# Antibody Fv edits against ribonuclease P protein

The target is the ribonuclease P protein component of a Chloroflexota bacterium: MLPKRHRLTRSQDFTRARRFGRSSGSTLIALYLLPVRSSDIRIGFSVSKKIGKATIRNRVKRRMREAVRCHLPKLKPGQDLVFIARPAAAQASYGDLAEAIAHLLRRRGALVERMERAPNA

The starting Fv, numbered sequentially along each chain: VH: QVQLVQSGGEVKKPGASVKVSCKASGYTFDDHDLSWVRQAPGQGLEWMGWIHPLIGETNYEQKFQGRVTMTTDTSTGTAYMELRSLTSDDTAVYYCARDGLPGPWSDPGESDAVWGQGTTVTVSS VL: DIQLTQSPDSLAVSLGERATINCKSSQSLYHSNIGKNALAWYQQKPGQPPKLLIYWASTRASGVPDRFSGSGSGTDFTLTISSLQAEDVAVYYCQQEGGDLYTFGGGTKVDIK

Co-folded model of the target and the binder:
């Protein structure tokens, strides 16, 4: 469960992220990342209507939400993130979903980088 | 390279329906909105609506609500626009287009707008 | 509903002269969370689909000559062709994505005087 301040819920915000955001994808999940001017981090989850019944869609959505939660402390401020599960996600393990999400976040530069310190000579 | 190839021209009688196809290639079809735009002879461009293939969401211009249905077949990468209850006012060239306005963080070449060649629909008695 | 009004409807300009086309929106096209105006300019020649020239009001699309420029914000936008060439004879359209509908202006026909 994400904190309320990090939930992206309005339809127009999902549309904006899909339309104007940078897209990245795997066989399981599409990610749309939209840099925004505020310092907010907002995250939305959607599933393809082709996945199946509401119970399956809700389970996949819950698993994606849980997989993203562990990255919250490292997410860069000032971005809207929308994750959309593809039909293949219905049969994927939690581990496969979590790995896909970590990969997509890294590929899109959504995580703060560790500052590299110069070693003392 | 990104391409949108549309079905051939059609002649229809008033009251009929038309279904225009748009075959996409060269990009991940499911991840991008696809718009339909028409142009009557000697007239301007008229936006009709868009569909997002992955989530199945559509958004239609008010004048087409109830008469238009936009669908996709993701196994073939093909979009369809069906317009029902045709009148002579529906005589036009119909275009499909991917993203008319590129994202603000994309390089110009990476998110160029792509348009189909157009499909002429003539409605006459 | 956001409506776009283009002016003039037609324009005749001598070769090498400046052509100016205006587009006025009934509502602001500014996306404050992005910091940009969702307006595009298209060029269309007879028998061809539209070609994107300018997006986000002022960003030139790939391969578009420097003589094309866009300006404006909020509700008032301008396409300028600084030195008209013969190949610029076309109809020009603005398009907005400020709301959920992606409407076009009525078009401006540009001819050589």
């Amino acid at each position: 469960m994400l904190p309320k301040r990090h939930r992206l819920t309005r339809s127009q915000d999902f549309t904006r992220a899909r339309r104007f955001g940078r897209s990245s994808g795997s066989t399981l999940i599409a990610l749309y990342l939209l840099p925004v001017r505020s310092s907010d981090i907002r995250i939305g989850f959607s599933v393809s209507k082709k996945i199946g019944k509401a119970t399956i869609r809700n389970r996949v959505k819950r698993r994606m939400r849980e997989a993203v939660r562990c990255h919250l402390p490292k997410l860069k401020p000032g971005q809207d993130l929308v994750f959309i599960a593809r039909p293949a996600a219905a049969q994927a393990s939690y581990g496969d979903l979590a790995e896909a999400i970590a990969h997509l976040l890294r590929r899109r530069g959504a995580l703060v980088e560790r500052m590299e310190r110069a070693p003392n000579a | 390279q990104v391409q949108l190839v549309q079905s051939g021209g059609e002649v229809k009688k008033p009251g009929a329906s038309v279904k225009v196809s748009c075959k996409a290639s060269g990009y991940t079809f499911d991840d991008h909105d696809l718009s339909w735009v028409r142009q009557a002879p000697g007239q301007g461009l008229e936006w009709m609506g868009w569909i997002h293939p992955l989530i199945g969401e559509t958004n239609y211009e008010q004048k087409f609500q109830g008469r238009v249905t936009m669908t996709t077949d993701t196994s073939t990468g093909t979009a369809y626009m069906e317009l029902r209850s045709l009148t002579s006012d529906d005589t036009a060239v119909y275009y499909c287009a991917r993203d008319g306005l590129p994202g603000p963080w994309s390089d110009p070449g990476e998110s160029d707008a792509v348009w189909g060649q157009g499909t002429t629909v003539t409605v006459s008695s | 509903d956001i409506q776009l009004t283009q002016s003039p409807d037609s324009l005749a300009v001598s070769l090498g002269e400046r052509a100016t086309i205006n587009c006025k929106s009934s509502q602001s096209l500014y996306h404050s969370n992005i910091g940009k105006n969702a307006l595009a300019w298209y060029q269309q020649k007879p028998g061809q689909p539209p070609k994107l020239l300018i997006y986000w009001a002022s960003t030139r699309a790939s391969g578009v000559p420097d003589r094309f420029s866009g300006s404006g914000s909020g509700t008032d936008f301008t396409l300028t062709i600084s030195s008209l060439q013969a190949e610029d004879v076309a109809v020009y359209y603005c398009q907005q994505e400020g709301g959920d509908l992606y409407t076009f202006g009525g078009g401006t026909k540009v001819d050589i005087k």

All structures and binding effects were computed, and none was measured.

1. The first mutant, heavy-chain H52F, was predicted to bind more tightly than the starting design and became the reference. In CDR-H2, the histidine had rested against target R18 and hydrogen-bonded to Y32. Phenylalanine gave up that bond but packed against R18, Y32 and I84, suggesting that this patch preferred a nonpolar ring. Heavy-chain D33 also gained a salt bridge to R18, while heavy-chain I55 lost its packing.

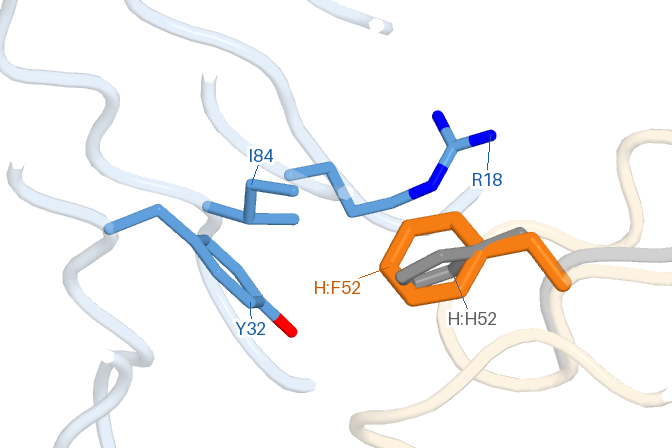
Heavy-chain H52F with target R18, Y32 and I84; in the close-ups, old side chains are gray, new ones orange and target residues blue. Dashes in these pictures mark polar contacts in a single prediction; only those that persist from model to model count as bonds in the text.

2. For heavy-chain D30W with light-chain N33F and Y102W, predicted affinity was greatly diminished, and the reference stood. Heavy-chain W30 reached target R86 and P87, and light-chain F33 kept its backbone bond to R37. Target R19, however, lost its hydrogen bond and packing with light-chain 102 and its salt bridge to heavy-chain D99, which may have contributed.

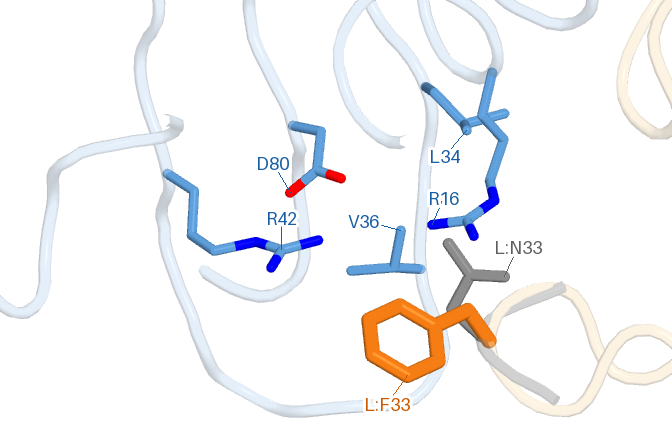
Light-chain N33F with target R16, L34, V36, R42 and D80.

3. Heavy-chain L54V and I55R with light-chain D100E made the binder a much weaker one in the model. The shorter valine kept the backbone bond to target S48 but stopped packing on R86. The arginine made only glancing contact and brought positive charge to an already basic surface. New bonds from the light-chain CDR-L3 backbone to target R19 apparently did not compensate.

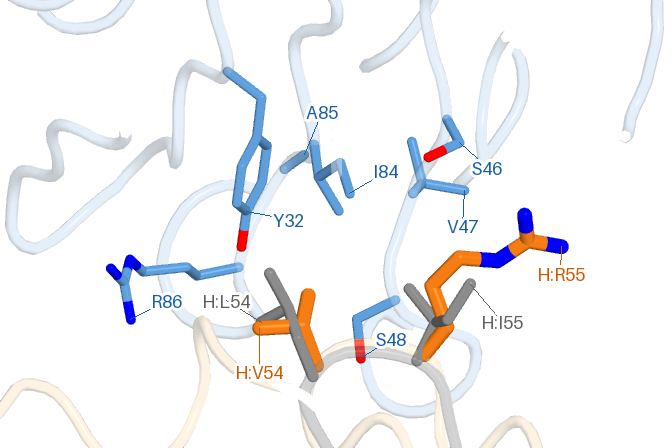
Heavy-chain L54V and I55R with target Y32, S46, V47, S48, I84 and R86.

4. With heavy-chain F52L and I55R introduced, predicted affinity fell sharply. Leucine retained only target R18 of the ring's partners, losing Y32 and I84. This time the arginine hydrogen-bonded to target S46 and lay against I84, but either its charge or the missing ring could have been responsible.

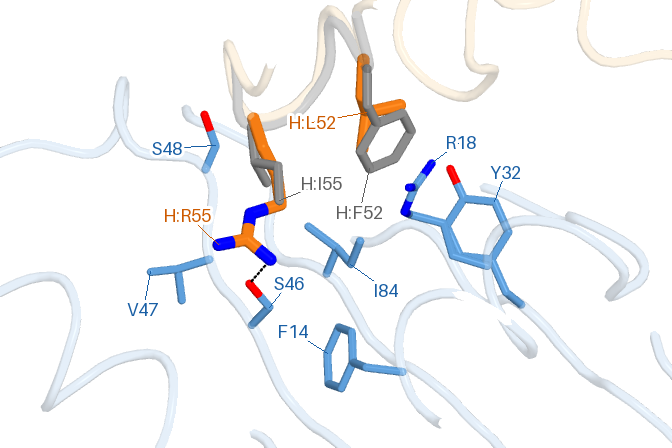
Heavy-chain F52L and I55R with target R18, Y32, S46 and I84.

5. Light-chain A38V, E97V and G99T gave a tighter predicted binder, and all three were carried into the reference. V38, in CDR-L1, now reached target F20. In CDR-L3, V97 traded the glutamate's salt bridge to target R19 for packing on R19, still touching F20, and T99 settled against Q12, T15 and R16, where glycine had made no lasting contact. The light-chain G98 backbone also bonded to R19. Closer packing on this helix seemed to outweigh the lost salt bridges, including that of heavy-chain D99.

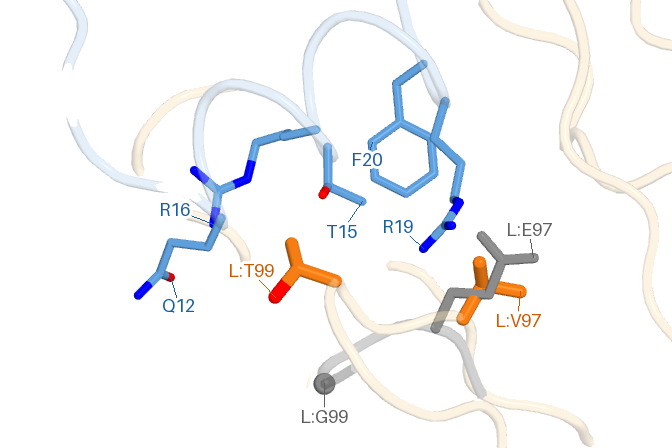
Light-chain E97V and G99T with target Q12, T15, R16, R19 and F20.

6. For heavy-chain D99E, G103K and D107S, all in CDR-H3, computed affinity was far below that of the reference. Position 99 stayed out of contact and the lysine lay against target F20, but serine abandoned the salt bridges that D107 had made to target R22 and R108. Removing an acid and adding a base probably suited this arginine-rich target poorly.

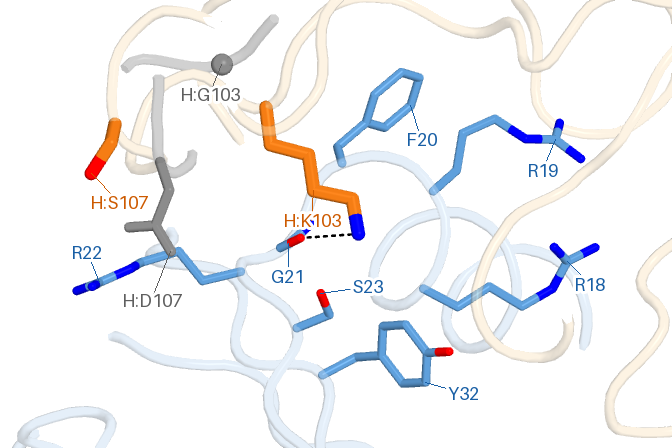
Heavy-chain G103K and D107S with target R19, F20, G21 and R22.

7. Heavy-chain S106G left predicted binding about the same, and was not kept. The serine had only grazed target F20, G21 and R22, so it presumably contributed little. Glycine made no contact, and heavy-chain W105 slipped off target R22 at no evident cost.

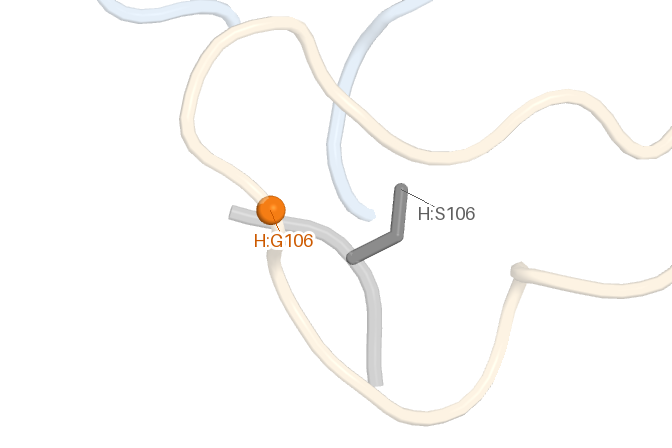
Heavy-chain S106G, with the old binder laid onto the new pose and no target residue close enough to draw.

8. With light-chain G98L, predicted affinity fell. The backbone hydrogen bond moved from target R19 to R16, and neighboring light-chain T99 came away from Q12 and T15. Despite some new packing nearby, the loop apparently sat better with glycine.

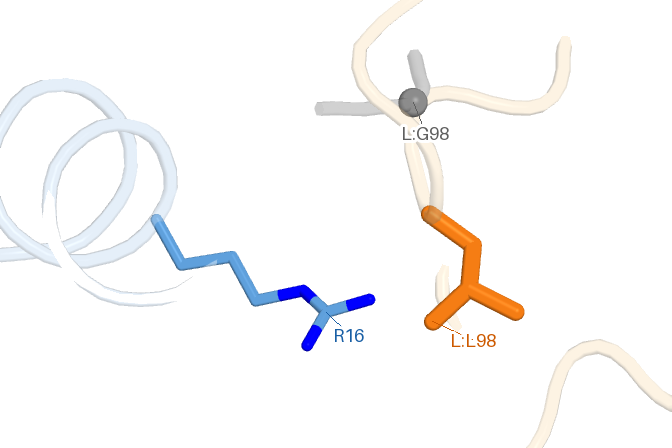
Light-chain G98L with target R16.

9. Heavy-chain I55M with light-chain Y102L was predicted to bind more tightly, and became the reference. Isoleucine had merely brushed target S46, V47, S48 and I84, whereas the longer, flexible methionine packed on all four. Leucine gave up the tyrosine's hydrogen bond and packing with target R19. The contacts pointed to methionine as the source of the gain, though neither edit was tested alone.

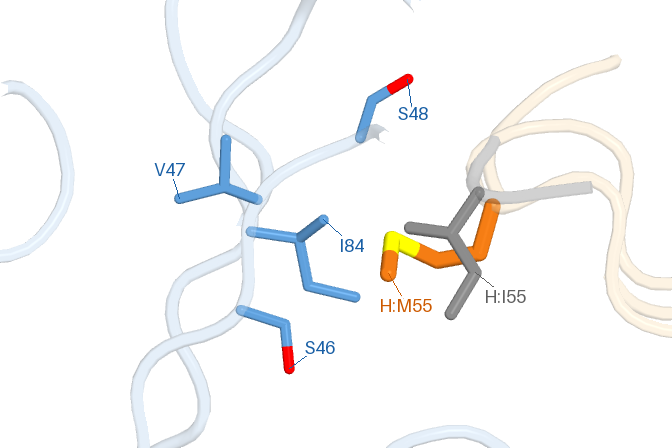
Heavy-chain I55M with target S46, V47, S48 and I84.

10. For heavy-chain L54V on its own, predicted affinity was greatly diminished. Valine still packed on target I84 and R86 but lost the backbone bond to S48. Heavy-chain E57 also lost its salt bridge to target R18, and the light-chain contacts around R19 rearranged. A shorter, beta-branched side chain may have unsettled the seating of CDR-H2.

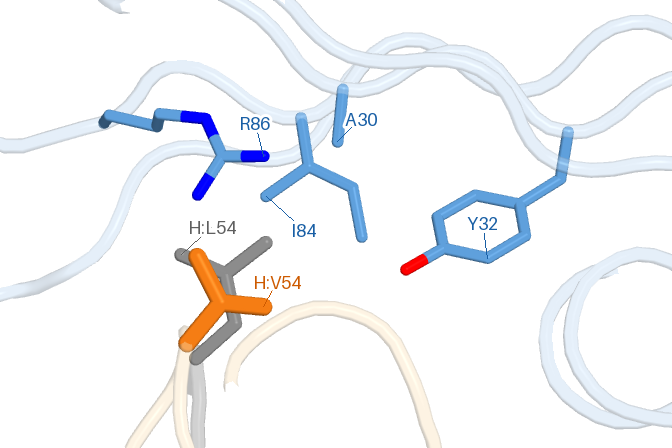
Heavy-chain L54V with target A30, Y32, I84 and R86.

11. Heavy-chain H32F, F52G and M55Y rendered the binder far weaker by prediction. No reliable pose emerged, so the new contacts could not be read. The histidine had only skimmed target S23, but the other edits removed the ring on R18 and I84 and the methionine along S46 to S48, plausibly undoing the CDR-H2 anchor.

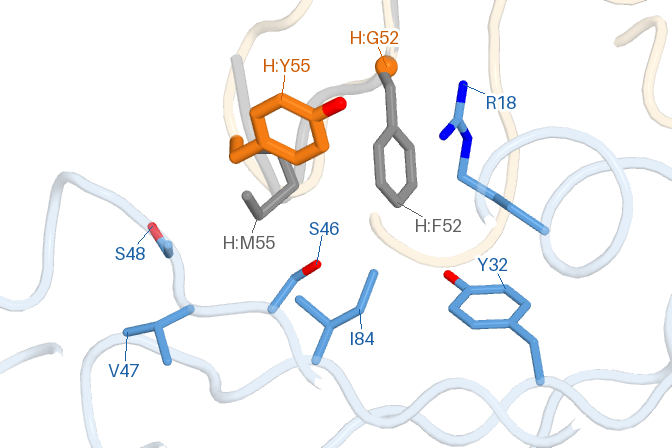
Heavy-chain F52G and M55Y, laid onto the earlier design's pose, with target R18, S46, V47, S48 and I84.

12. With heavy-chain D33Q and light-chain N33Q and T99N introduced, modelled affinity dropped. Heavy-chain Q33 offered only a hydrogen bond to target R18 in place of salt bridges to R18 and R19. Light-chain Q33 left target R16 for V36 and R42, and light-chain N99 exchanged packing on Q12, T15 and R16 for a backbone bond to R19. The lost charge and lost packing were both plausible causes.

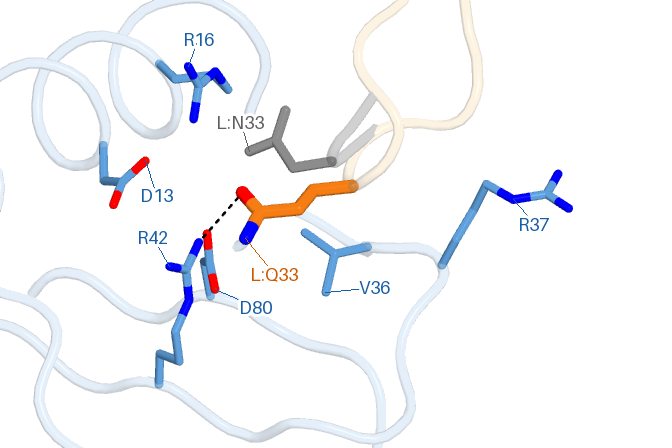
Light-chain N33Q with target R16, V36, R37 and R42.

13. Heavy-chain D31Y with light-chain Y30D gave a looser predicted binder than the reference. The new CDR-H1 tyrosine kept the backbone bond to target Y32 and packed on G25, A30 and R86, while the salt bridge to R86 passed to heavy-chain D30. Light-chain D30 lost the hydrogen bond to target R37 and found no partner, so an added acid did not necessarily pair with an arginine.

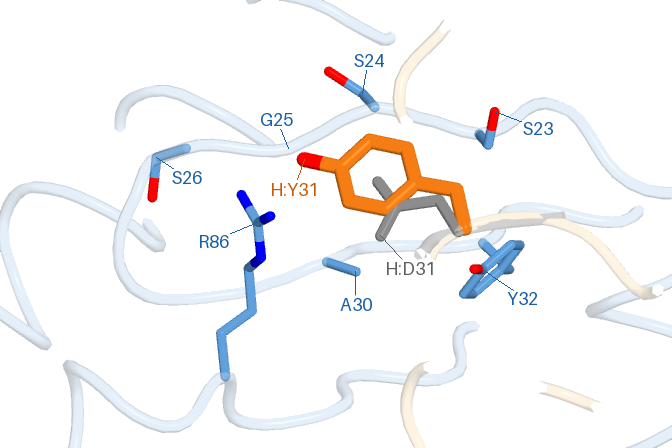
Heavy-chain D31Y with target G25, A30, Y32 and R86.

14. For the reversion heavy-chain F52H, predicted affinity was much reduced. Histidine recovered its hydrogen bond to target Y32 and stayed on R18, but no longer packed on I84. As with the first mutant, nonpolar contact here appeared to be worth more than the hydrogen bond.

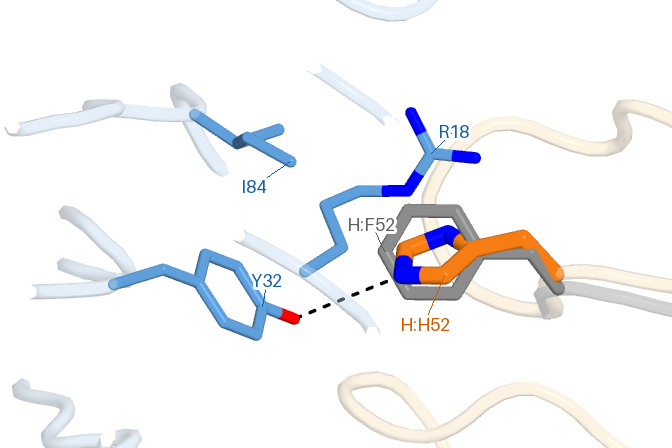
Heavy-chain F52H with target R18, Y32 and I84.

15. Heavy-chain D31Y and W105Y made predicted binding far weaker. Y31 behaved as before. At 105, the smaller ring kept target R22 and P35 and added a backbone bond to R22, but lost G21 and L34. The steeper fall than in mutant 13 suggested that tryptophan's breadth mattered, although the edit was not isolated.

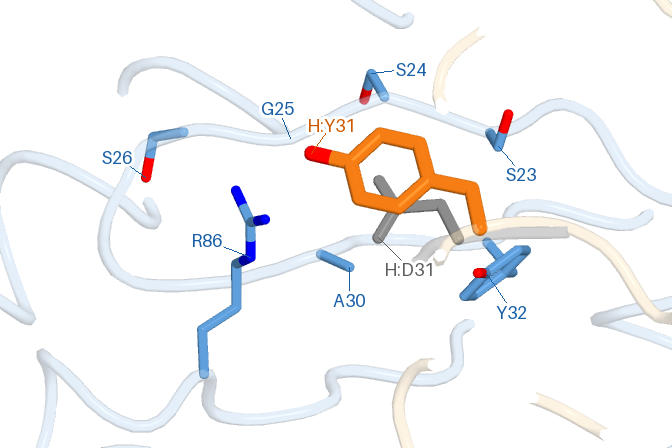
Heavy-chain D31Y with target S23, G25, A30, Y32 and R86.

16. With heavy-chain L54Y and L101F, computed affinity fell steeply. F101 packed on target F20 as leucine had. Y54 left target R86 and made new contacts with S46, S48 and A85, while heavy-chain M55 lost S46, V47 and I84. The tyrosine probably crowded out its neighbor.

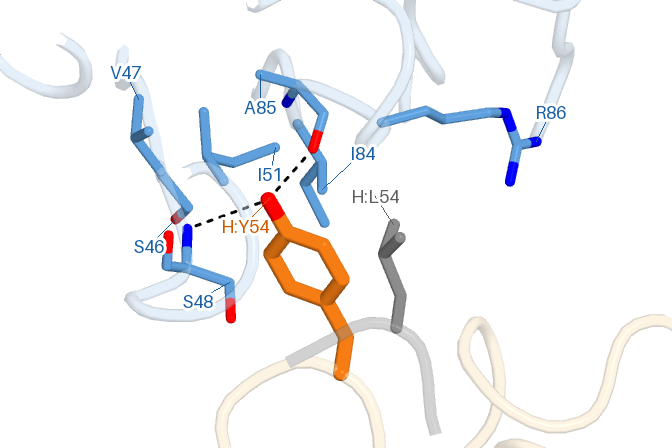
Heavy-chain L54Y with target S46, V47, S48, I84, A85 and R86.

17. Heavy-chain L101Y with light-chain G35S and D100E was predicted to bind about as tightly as the reference, which was retained. The tyrosine still packed on target F20, and both light-chain positions stayed peripheral. Light-chain Y30 lost its bond to target R37 without apparent penalty. This tolerance of a ring at heavy-chain 101 cast further suspicion on L54Y in the previous mutant.

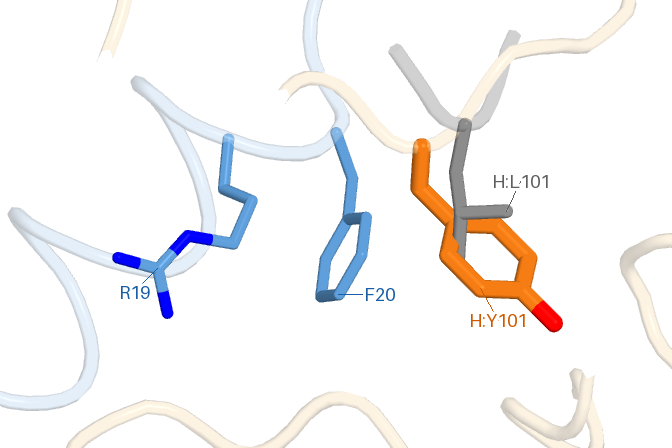
Heavy-chain L101Y with target R19 and F20.

The best design was mutant 9, carrying heavy-chain H52F and I55M and light-chain A38V, E97V, G99T and Y102L. It had a confidently modelled interface and was predicted to bind far more tightly than the starting Fv: VH: QVQLVQSGGEVKKPGASVKVSCKASGYTFDDHDLSWVRQAPGQGLEWMGWIFPLMGETNYEQKFQGRVTMTTDTSTGTAYMELRSLTSDDTAVYYCARDGLPGPWSDPGESDAVWGQGTTVTVSS VL: DIQLTQSPDSLAVSLGERATINCKSSQSLYHSNIGKNVLAWYQQKPGQPPKLLIYWASTRASGVPDRFSGSGSGTDFTLTISSLQAEDVAVYYCQQVGTDLLTFGGGTKVDIK

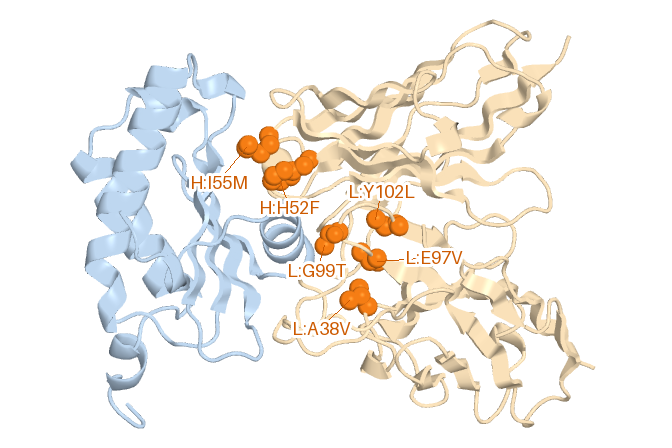
The final complex, with the target pale blue, the binder pale orange and side chains that differ from the start as orange spheres.

The predictions favored close nonpolar packing at two sites on this basic target. Against target R18, S46 to S48, I84 and R86, they favored heavy-chain phenylalanine at 52 and leucine at 54, the best-supported choices, with methionine at 55. Along the target helix from Q12 to F20, they favored compact light-chain V38, V97 and T99, with glycine at 98. Heavy-chain 101 covered target F20 with either leucine or a ring, and heavy-chain W105 spanned target G21, R22, L34 and P35.

The best design also kept acids where they met target arginines: heavy-chain D31 with R86, D33 with R18 and R19, and E57 with R18. The predictions argued against polar or smaller residues at heavy-chain 52, valine or tyrosine at heavy-chain 54, and leucine at light-chain 98. On the evidence of combined edits only, they also disfavored adding positive charge or shrinking heavy-chain W105.